Client: The site includes a phenylalanine, an oily ring on a helix that also carries acidic side chains. The target is a YCII-related protein from Bacillus cytotoxicus, possibly a single domain of it.

Target sequence: MFIVLLKYVKPLNVVENFLQEHVDFLDKHYKRNSFIFSGRRDPRIGGVILVNSDDEVAVQEILMEDPFYNLHLLNMPTSFHHLLTVKRVY

Starting nanobody: QVQLVESGGGLVQAGGSLRLSCAASGFTSTPGVMYWYRQAPGKEREWVAAISKYGGYTEYADSVKGRFTISRDNAKNTVYLQMNSLKPEDTAVYYCYVPDDSKYWGQGTQVTVSA

Structure prediction before any mutation:
Amino acid sequence: MFIVLLKYVKPLNVVENFLQEHVDFLDKHYKRNSFIFSGRRDPRIGGVILVNSDDEVAVQEILMEDPFYNLHLLNMPTSFHHLLTVKRVY
Amino acid sequence: QVQLVESGGGLVQAGGSLRLSCAASGFTSTPGVMYWYRQAPGKEREWVAAISKYGGYTEYADSVKGRFTISRDNAKNTVYLQMNSLKPEDTAVYYCYVPDDSKYWGQGTQVTVSA
Repeated sequence: MFIVLLKYVKPLNVVENFLQEHVDFLDKHYKRNSFIFSGRRDPRIGGVILVNSDDEVAVQEILMEDPFYNLHLLNMPTSFHHLLTVKRVY
Repeated sequence: QVQLVESGGGLVQAGGSLRLSCAASGFTSTPGVMYWYRQAPGKEREWVAAISKYGGYTEYADSVKGRFTISRDNAKNTVYLQMNSLKPEDTAVYYCYVPDDSKYWGQGTQVTVSA
């Protein structure tokens, strides 16, 4: 299981313009039981997604669907060097 | 079956204009964010423009801001890229992209801008 930490690199108004499509992306992967929960961070510098997968490459492919990734709105921990802040093996 | 078909590419002189179209078919519902990407020879694909699901919001790469305009017609499931004030560095294959389960890419349309 992976914890994905997202950090914005563009102003919140740009992020908010595509928020509905980001929510649609999250909902798609909730319906597939790939995403367990998500939320925005406080302060609102980004978001968090808990992903039900043991396959880091599969997690990367899912995250590439995110409008926030494709619009370059994220600090690229989407290179996945930072995706594994907490490993759960239990 | 989902298909993306680009058209409208060609040869144009610097300072000229072209309008690209991408017809999307086979989607069960309105596609979400739709994108234009381009790839010049020997380079990686780069993002050019994006439009929100219902067209209310657009974003552009800095290199094309003020020159390119993305729009969409959801009745036709078609996205457009109006390219004005074209430069030789805009020469590339232009791709329509919908990041869904299968990462749908079109086949591309060649745009060549001569000096």

How does the nanobody meet that ring?

Consultant: Numbering sequentially along each chain, the ring is the target's F18, and binder V33, S52, Y57 and E59 surround it. Binder Y35 lies against target N70 and L71, while CDR3 reaches target K28, R32, M64 and E65. All structures and binding effects here are computed, with nothing measured. Each variant is compared with the incumbent, the best design so far.

Client: What does E59->M/D100->E/K103->R do, across CDR2 and CDR3?

Consultant: Predicted binding is stronger, and this becomes the incumbent. Like the glutamate, M59 touches target V14 and F18, but it adds L71 and L73, a greasy patch that plausibly suits methionine. Position 100 gives up its salt bridge to target K28. Position 103 keeps target M64 but loses its bonds to E61 and E65. No single replacement can take the credit.

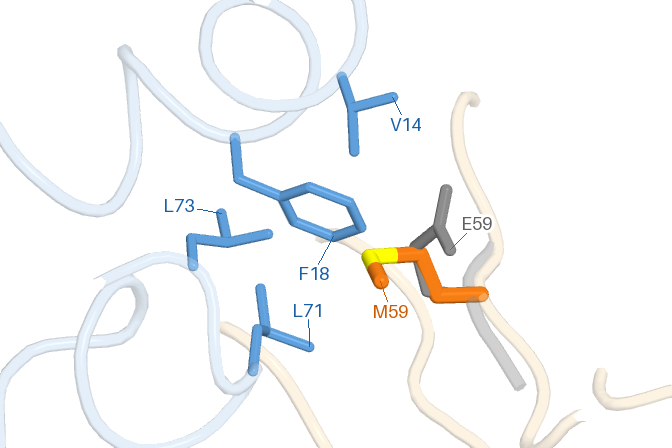
E59->M beside target V14, F18, L71 and L73, with the old side chain gray, the new one orange and target residues blue. The close-ups each come from a single predicted structure, whose polar contacts are dashed; the text counts only contacts that most of the models share.

Client: And V33->Y, in CDR1?

Consultant: It ranks far lower, with no reliable docked arrangement. The valine nestles among target F18, E21 and P67, where a tyrosine ring probably lacks room.

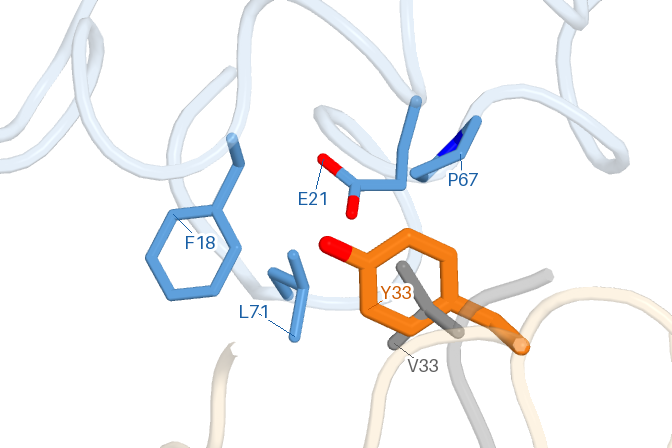
V33->Y with target F18, E21, P67 and L71.

Client: How about V33->A/Y57->G/R103->K, touching every CDR?

Consultant: Predicted binding is much weaker, and the complex cannot be placed with confidence. Alanine shortens the side chain beside target P67, and glycine removes the ring covering target N17 and F18. Lost nonpolar surface is a plausible cause, though lysine also replaces the arginine against target M64.

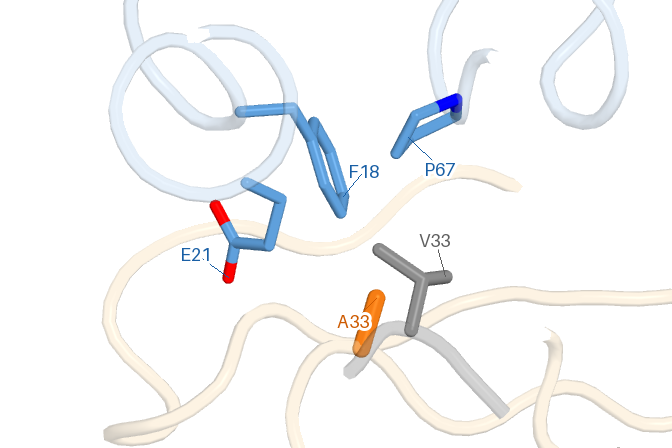
V33->A with target F18, E21 and P67.

Client: What happens with R103->Y?

Consultant: That comes out behind in the prediction. Tyrosine keeps the contact with target M64 and adds a hydrogen bond to the backbone of target E61, so the contacts don't explain the drop. Losing a positive charge near the target's glutamates may matter.

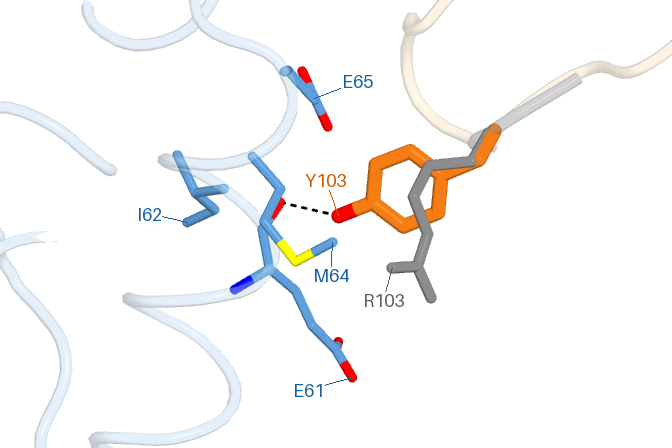
R103->Y with target E61, I62, M64 and E65.

Client: What about S52->A/K53->H/M59->L, all in CDR2?

Consultant: Together they are expected to reduce affinity. A52 still touches target F18. H53 keeps the backbone hydrogen bond to target E21 but no longer rests against it, while binder Y54 gains contact with target Q20 and E21. L59 misses target L73, perhaps because leucine is shorter than methionine, but that effect isn't isolated.

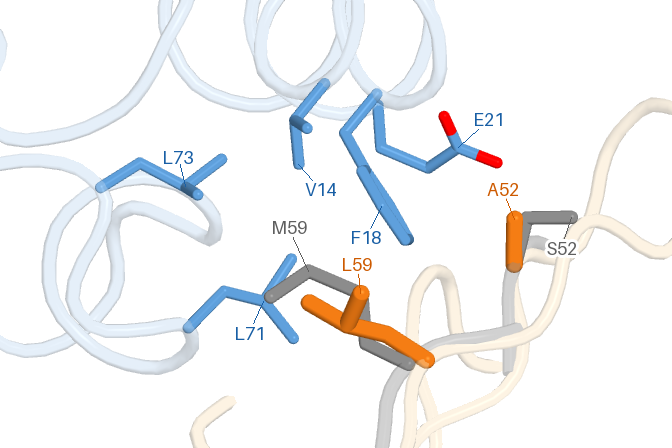
M59->L and S52->A with target V14, F18, E21, L71 and L73.

Client: And Y97->D, at the base of CDR3?

Consultant: It is predicted to diminish binding sharply, leaving no dependable pose. The tyrosine only grazes target M64 and N70, so direct contact explains little. Its ring may support the nanobody's own loop, a job a small charged residue would do poorly.

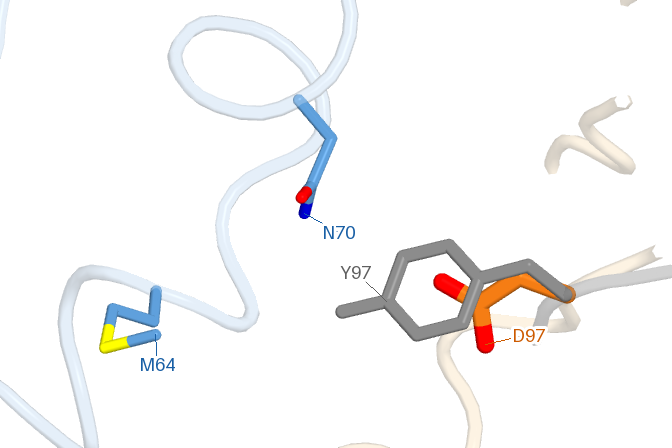
Y97->D with target M64 and N70.

Client: What does S52->G do?

Consultant: It ranks higher and is carried forward. Serine leans on target F18, whereas glycine only brushes F18 and E21. Binder V33 trades target F18 for L71, and binder Y54 gains contact with target Q20 and a backbone hydrogen bond to E21. Removing the side chain may let CDR2 settle more comfortably against the helix.

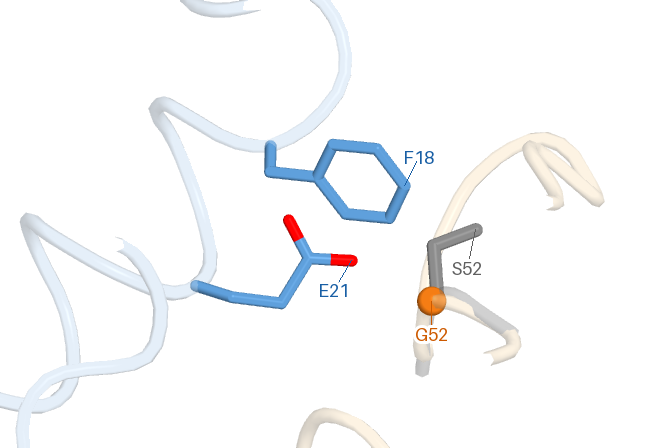
S52->G with target F18 and E21.

Client: How does D101->R fare in CDR3?

Consultant: Predicted binding is weaker. The aspartate forms salt bridges with target K28 and R32, despite sitting near the like-charged E65. Arginine loses those bridges and brings its positive charge up to target R32, which suggests this spot prefers an acid.

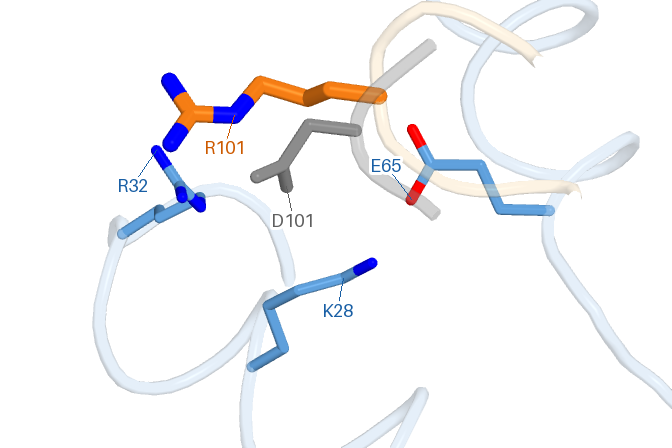
D101->R with target K28, R32 and E65.

Client: And V33->N/G52->Y/D101->Y?

Consultant: This falls far behind in the prediction, without a trustworthy binding mode. Asparagine puts a polar group where valine meets target P67 and L71. Tyrosine at 52 adds bulk beside target F18, and at 101 it removes the charge that pairs with target K28 and R32. Any of these could be responsible.

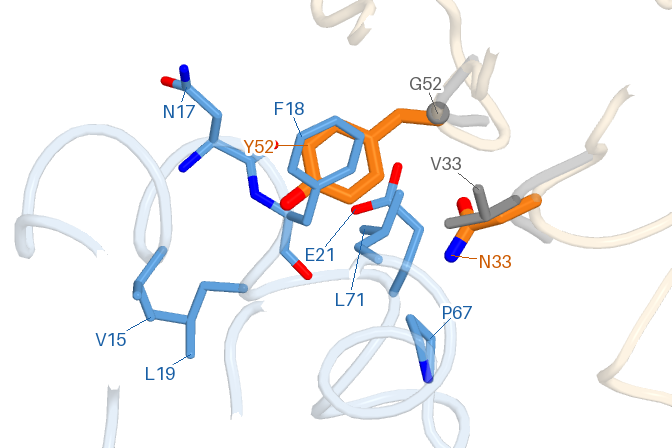
V33->N and G52->Y, laid onto the earlier design's pose, near target F18, E21, P67 and L71.

Client: What about Y97->F?

Consultant: It is predicted to boost binding and becomes the incumbent. Either ring only skims target N70, and the differences appear nearby. Binder D101 gains a backbone hydrogen bond to target E65. Binder R103 exchanges a salt bridge with target E61, present in the previous incumbent, for hydrogen bonds to N70 and the M64 backbone. Dropping the hydroxyl while keeping the ring may let CDR3 seat better.

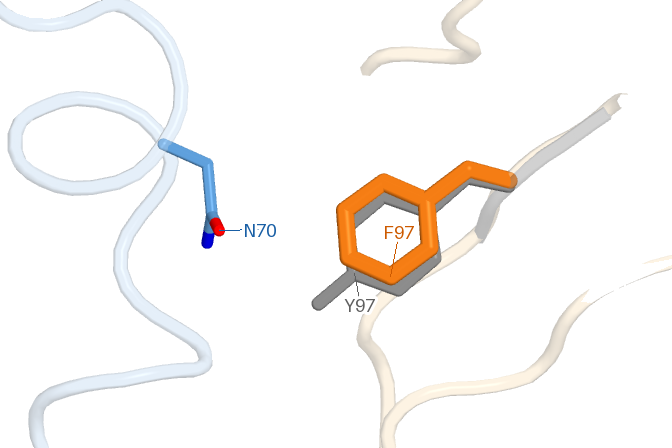
Y97->F with target N70.

Client: What follows from P99->T, also in CDR3?

Consultant: It is expected to reduce affinity greatly. Proline rests on target N70, whereas threonine lies against target E65 and hydrogen bonds to its backbone. Despite some gains elsewhere, binder D101 loses its salt bridges to target K28 and R32 and its bond to E65. Proline's rigidity probably helps hold the loop in register.

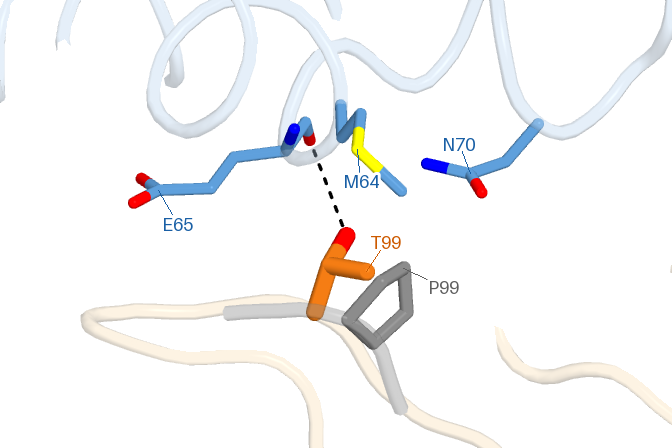
P99->T with target M64, E65 and N70.

Client: And Y35->R, in CDR1?

Consultant: That ranks much lower, and no convincing complex emerges. Tyrosine lays a broad ring against target N70 and L71. A flexible, charged arginine is probably a poor substitute beside the leucine.

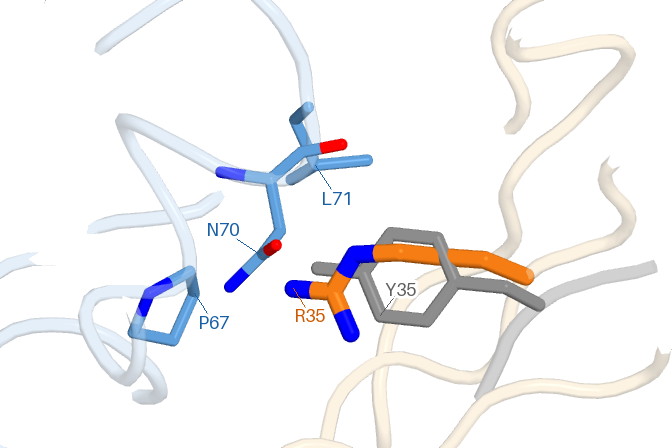
Y35->R with target P67, N70 and L71.

Client: How does R103->L compare?

Consultant: It comes out behind in the prediction. Leucine still touches target M64, but its side chain cannot make arginine's hydrogen bonds to N70 and the M64 backbone. Binder P99 also loses target N70, and binder D101 its bond to target E65. Nonpolar contact alone seems insufficient here.

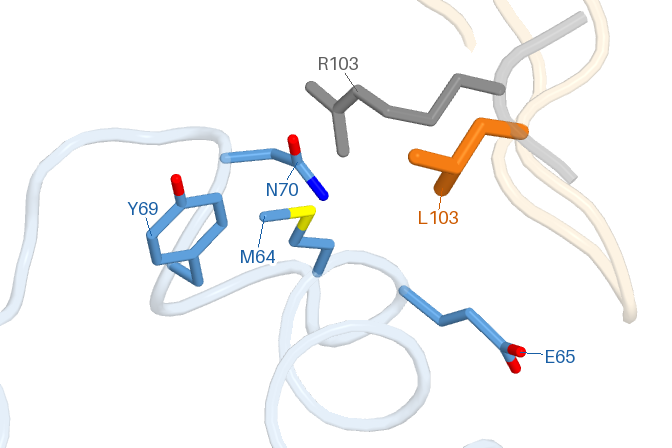
R103->L with target M64, E65, Y69 and N70.

Client: What about G52->S/G55->R/Y57->G in CDR2?

Consultant: Predicted binding is weaker. S52 hydrogen bonds to target E21, but binder K53 and Y54 lose their backbone bonds to it. Position 55 makes no lasting contact either way. Without its ring, position 57 leaves target N17 and hardly reaches F18. Both the restored serine and the missing ring are plausible contributors.

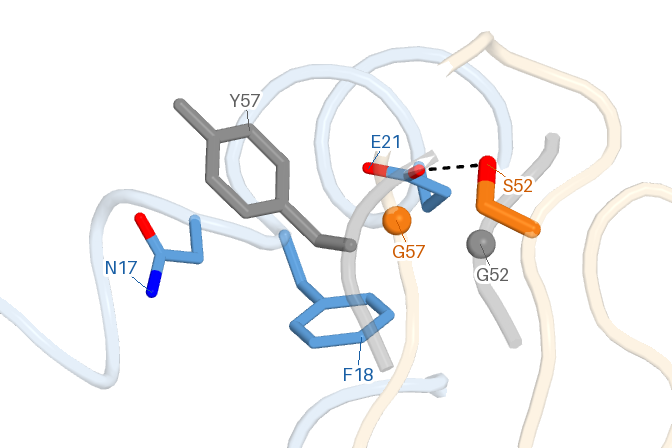
G52->S and Y57->G with target N17, F18 and E21.

Client: And Y57->W?

Consultant: It ranks far lower. Tryptophan keeps target F18, leaves N17, reaches L71 and hydrogen bonds to E21. Meanwhile binder Y54 loses its hold on target E21, and binder V33 loses target L71. The larger ring appears to take over its neighbours' partners, so extra contact at one position can cost the whole interface.

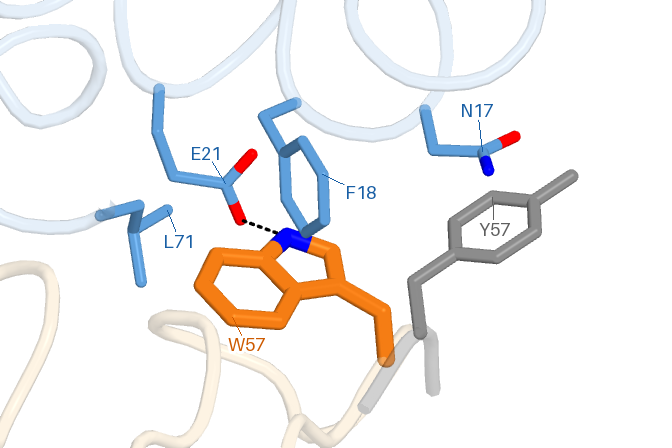
Y57->W with target N17, F18, E21 and L71.

Client: What does Y57->R do?

Consultant: This is predicted to diminish binding severely. Arginine stays against target F18, hydrogen bonds to the N17 backbone and forms a salt bridge with E21. However, binder K53 loses its backbone bond to target E21, binder Y54 leaves target Q20, and binder V33 shifts from target L71 to F18. As with tryptophan, reaching for E21 seems to unsettle the surrounding fit.

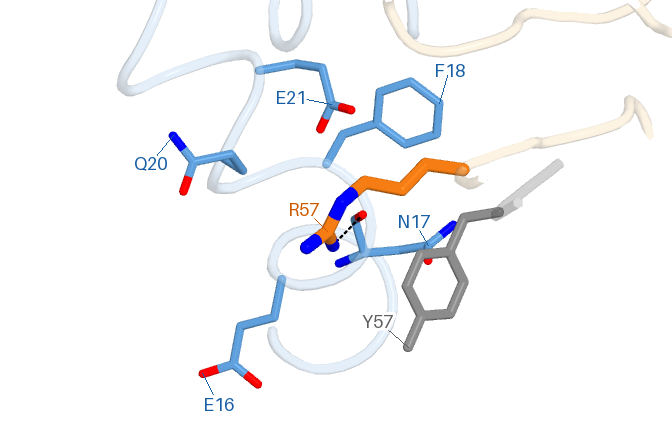
Y57->R with target E16, N17, F18, Q20 and E21.

Client: And Y57->F/P99->A/R103->L?

Consultant: The combination ranks lower. F57 preserves the contacts with target N17 and F18. A99 moves from target N70 to E65, L103 keeps target M64 without arginine's hydrogen bonds, and binder D101 loses its bond to target E65. R103->L already ranks lower alone, so phenylalanine's own effect remains unknown.

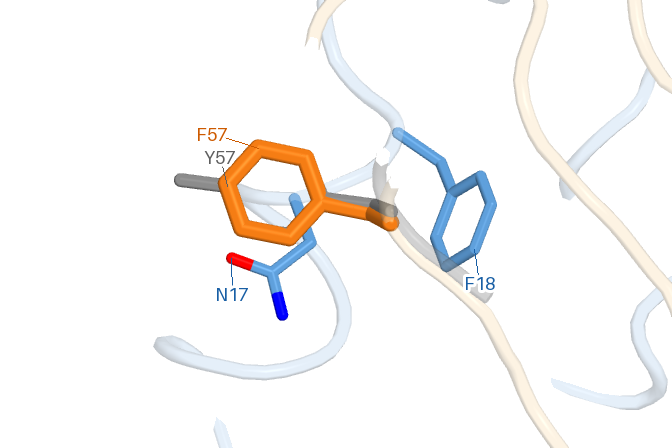
Y57->F with target N17 and F18.

Client: Which design is best overall?

Consultant: The incumbent carrying S52->G/E59->M/Y97->F/D100->E/K103->R. Its predicted binding is much stronger than the starting nanobody's, and its interface is modelled with confidence.

Final sequence: QVQLVESGGGLVQAGGSLRLSCAASGFTSTPGVMYWYRQAPGKEREWVAAIGKYGGYTMYADSVKGRFTISRDNAKNTVYLQMNSLKPEDTAVYYCFVPEDSRYWGQGTQVTVSA

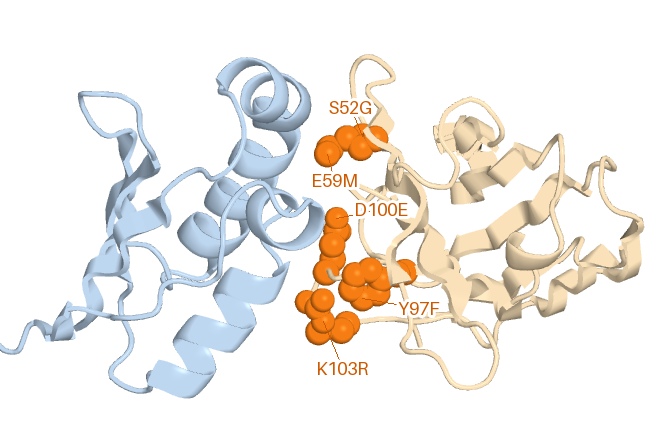
The final complex, with the target pale blue, the binder pale orange and side chains that differ from the start as orange spheres.

Client: So what does this target want from a binder?

Consultant: The predictions favor well-fitted cover for its nonpolar surface. That means a compact valine at binder 33 against target P67 and L71, tyrosine at 35 over target N70 and L71, and tyrosine at 57 over target N17 and F18. Methionine at 59 spans target V14, F18, L71 and L73, though its benefit is never isolated. Glycine at 52 appears to help binder K53 and Y54 engage target E21 through backbone hydrogen bonds, with Y54 also bonding to target D24.

In CDR3, they favor phenylalanine at 97, proline at 99, an acid at 101 facing target K28 and R32, and arginine at 103 bonding to target N70 and the M64 backbone. They argue against bulk at 33, arginine at 35 or 101, aspartate at 97, threonine at 99, leucine or tyrosine at 103, and side chains at 57 that reach for target E21 at their neighbours' expense.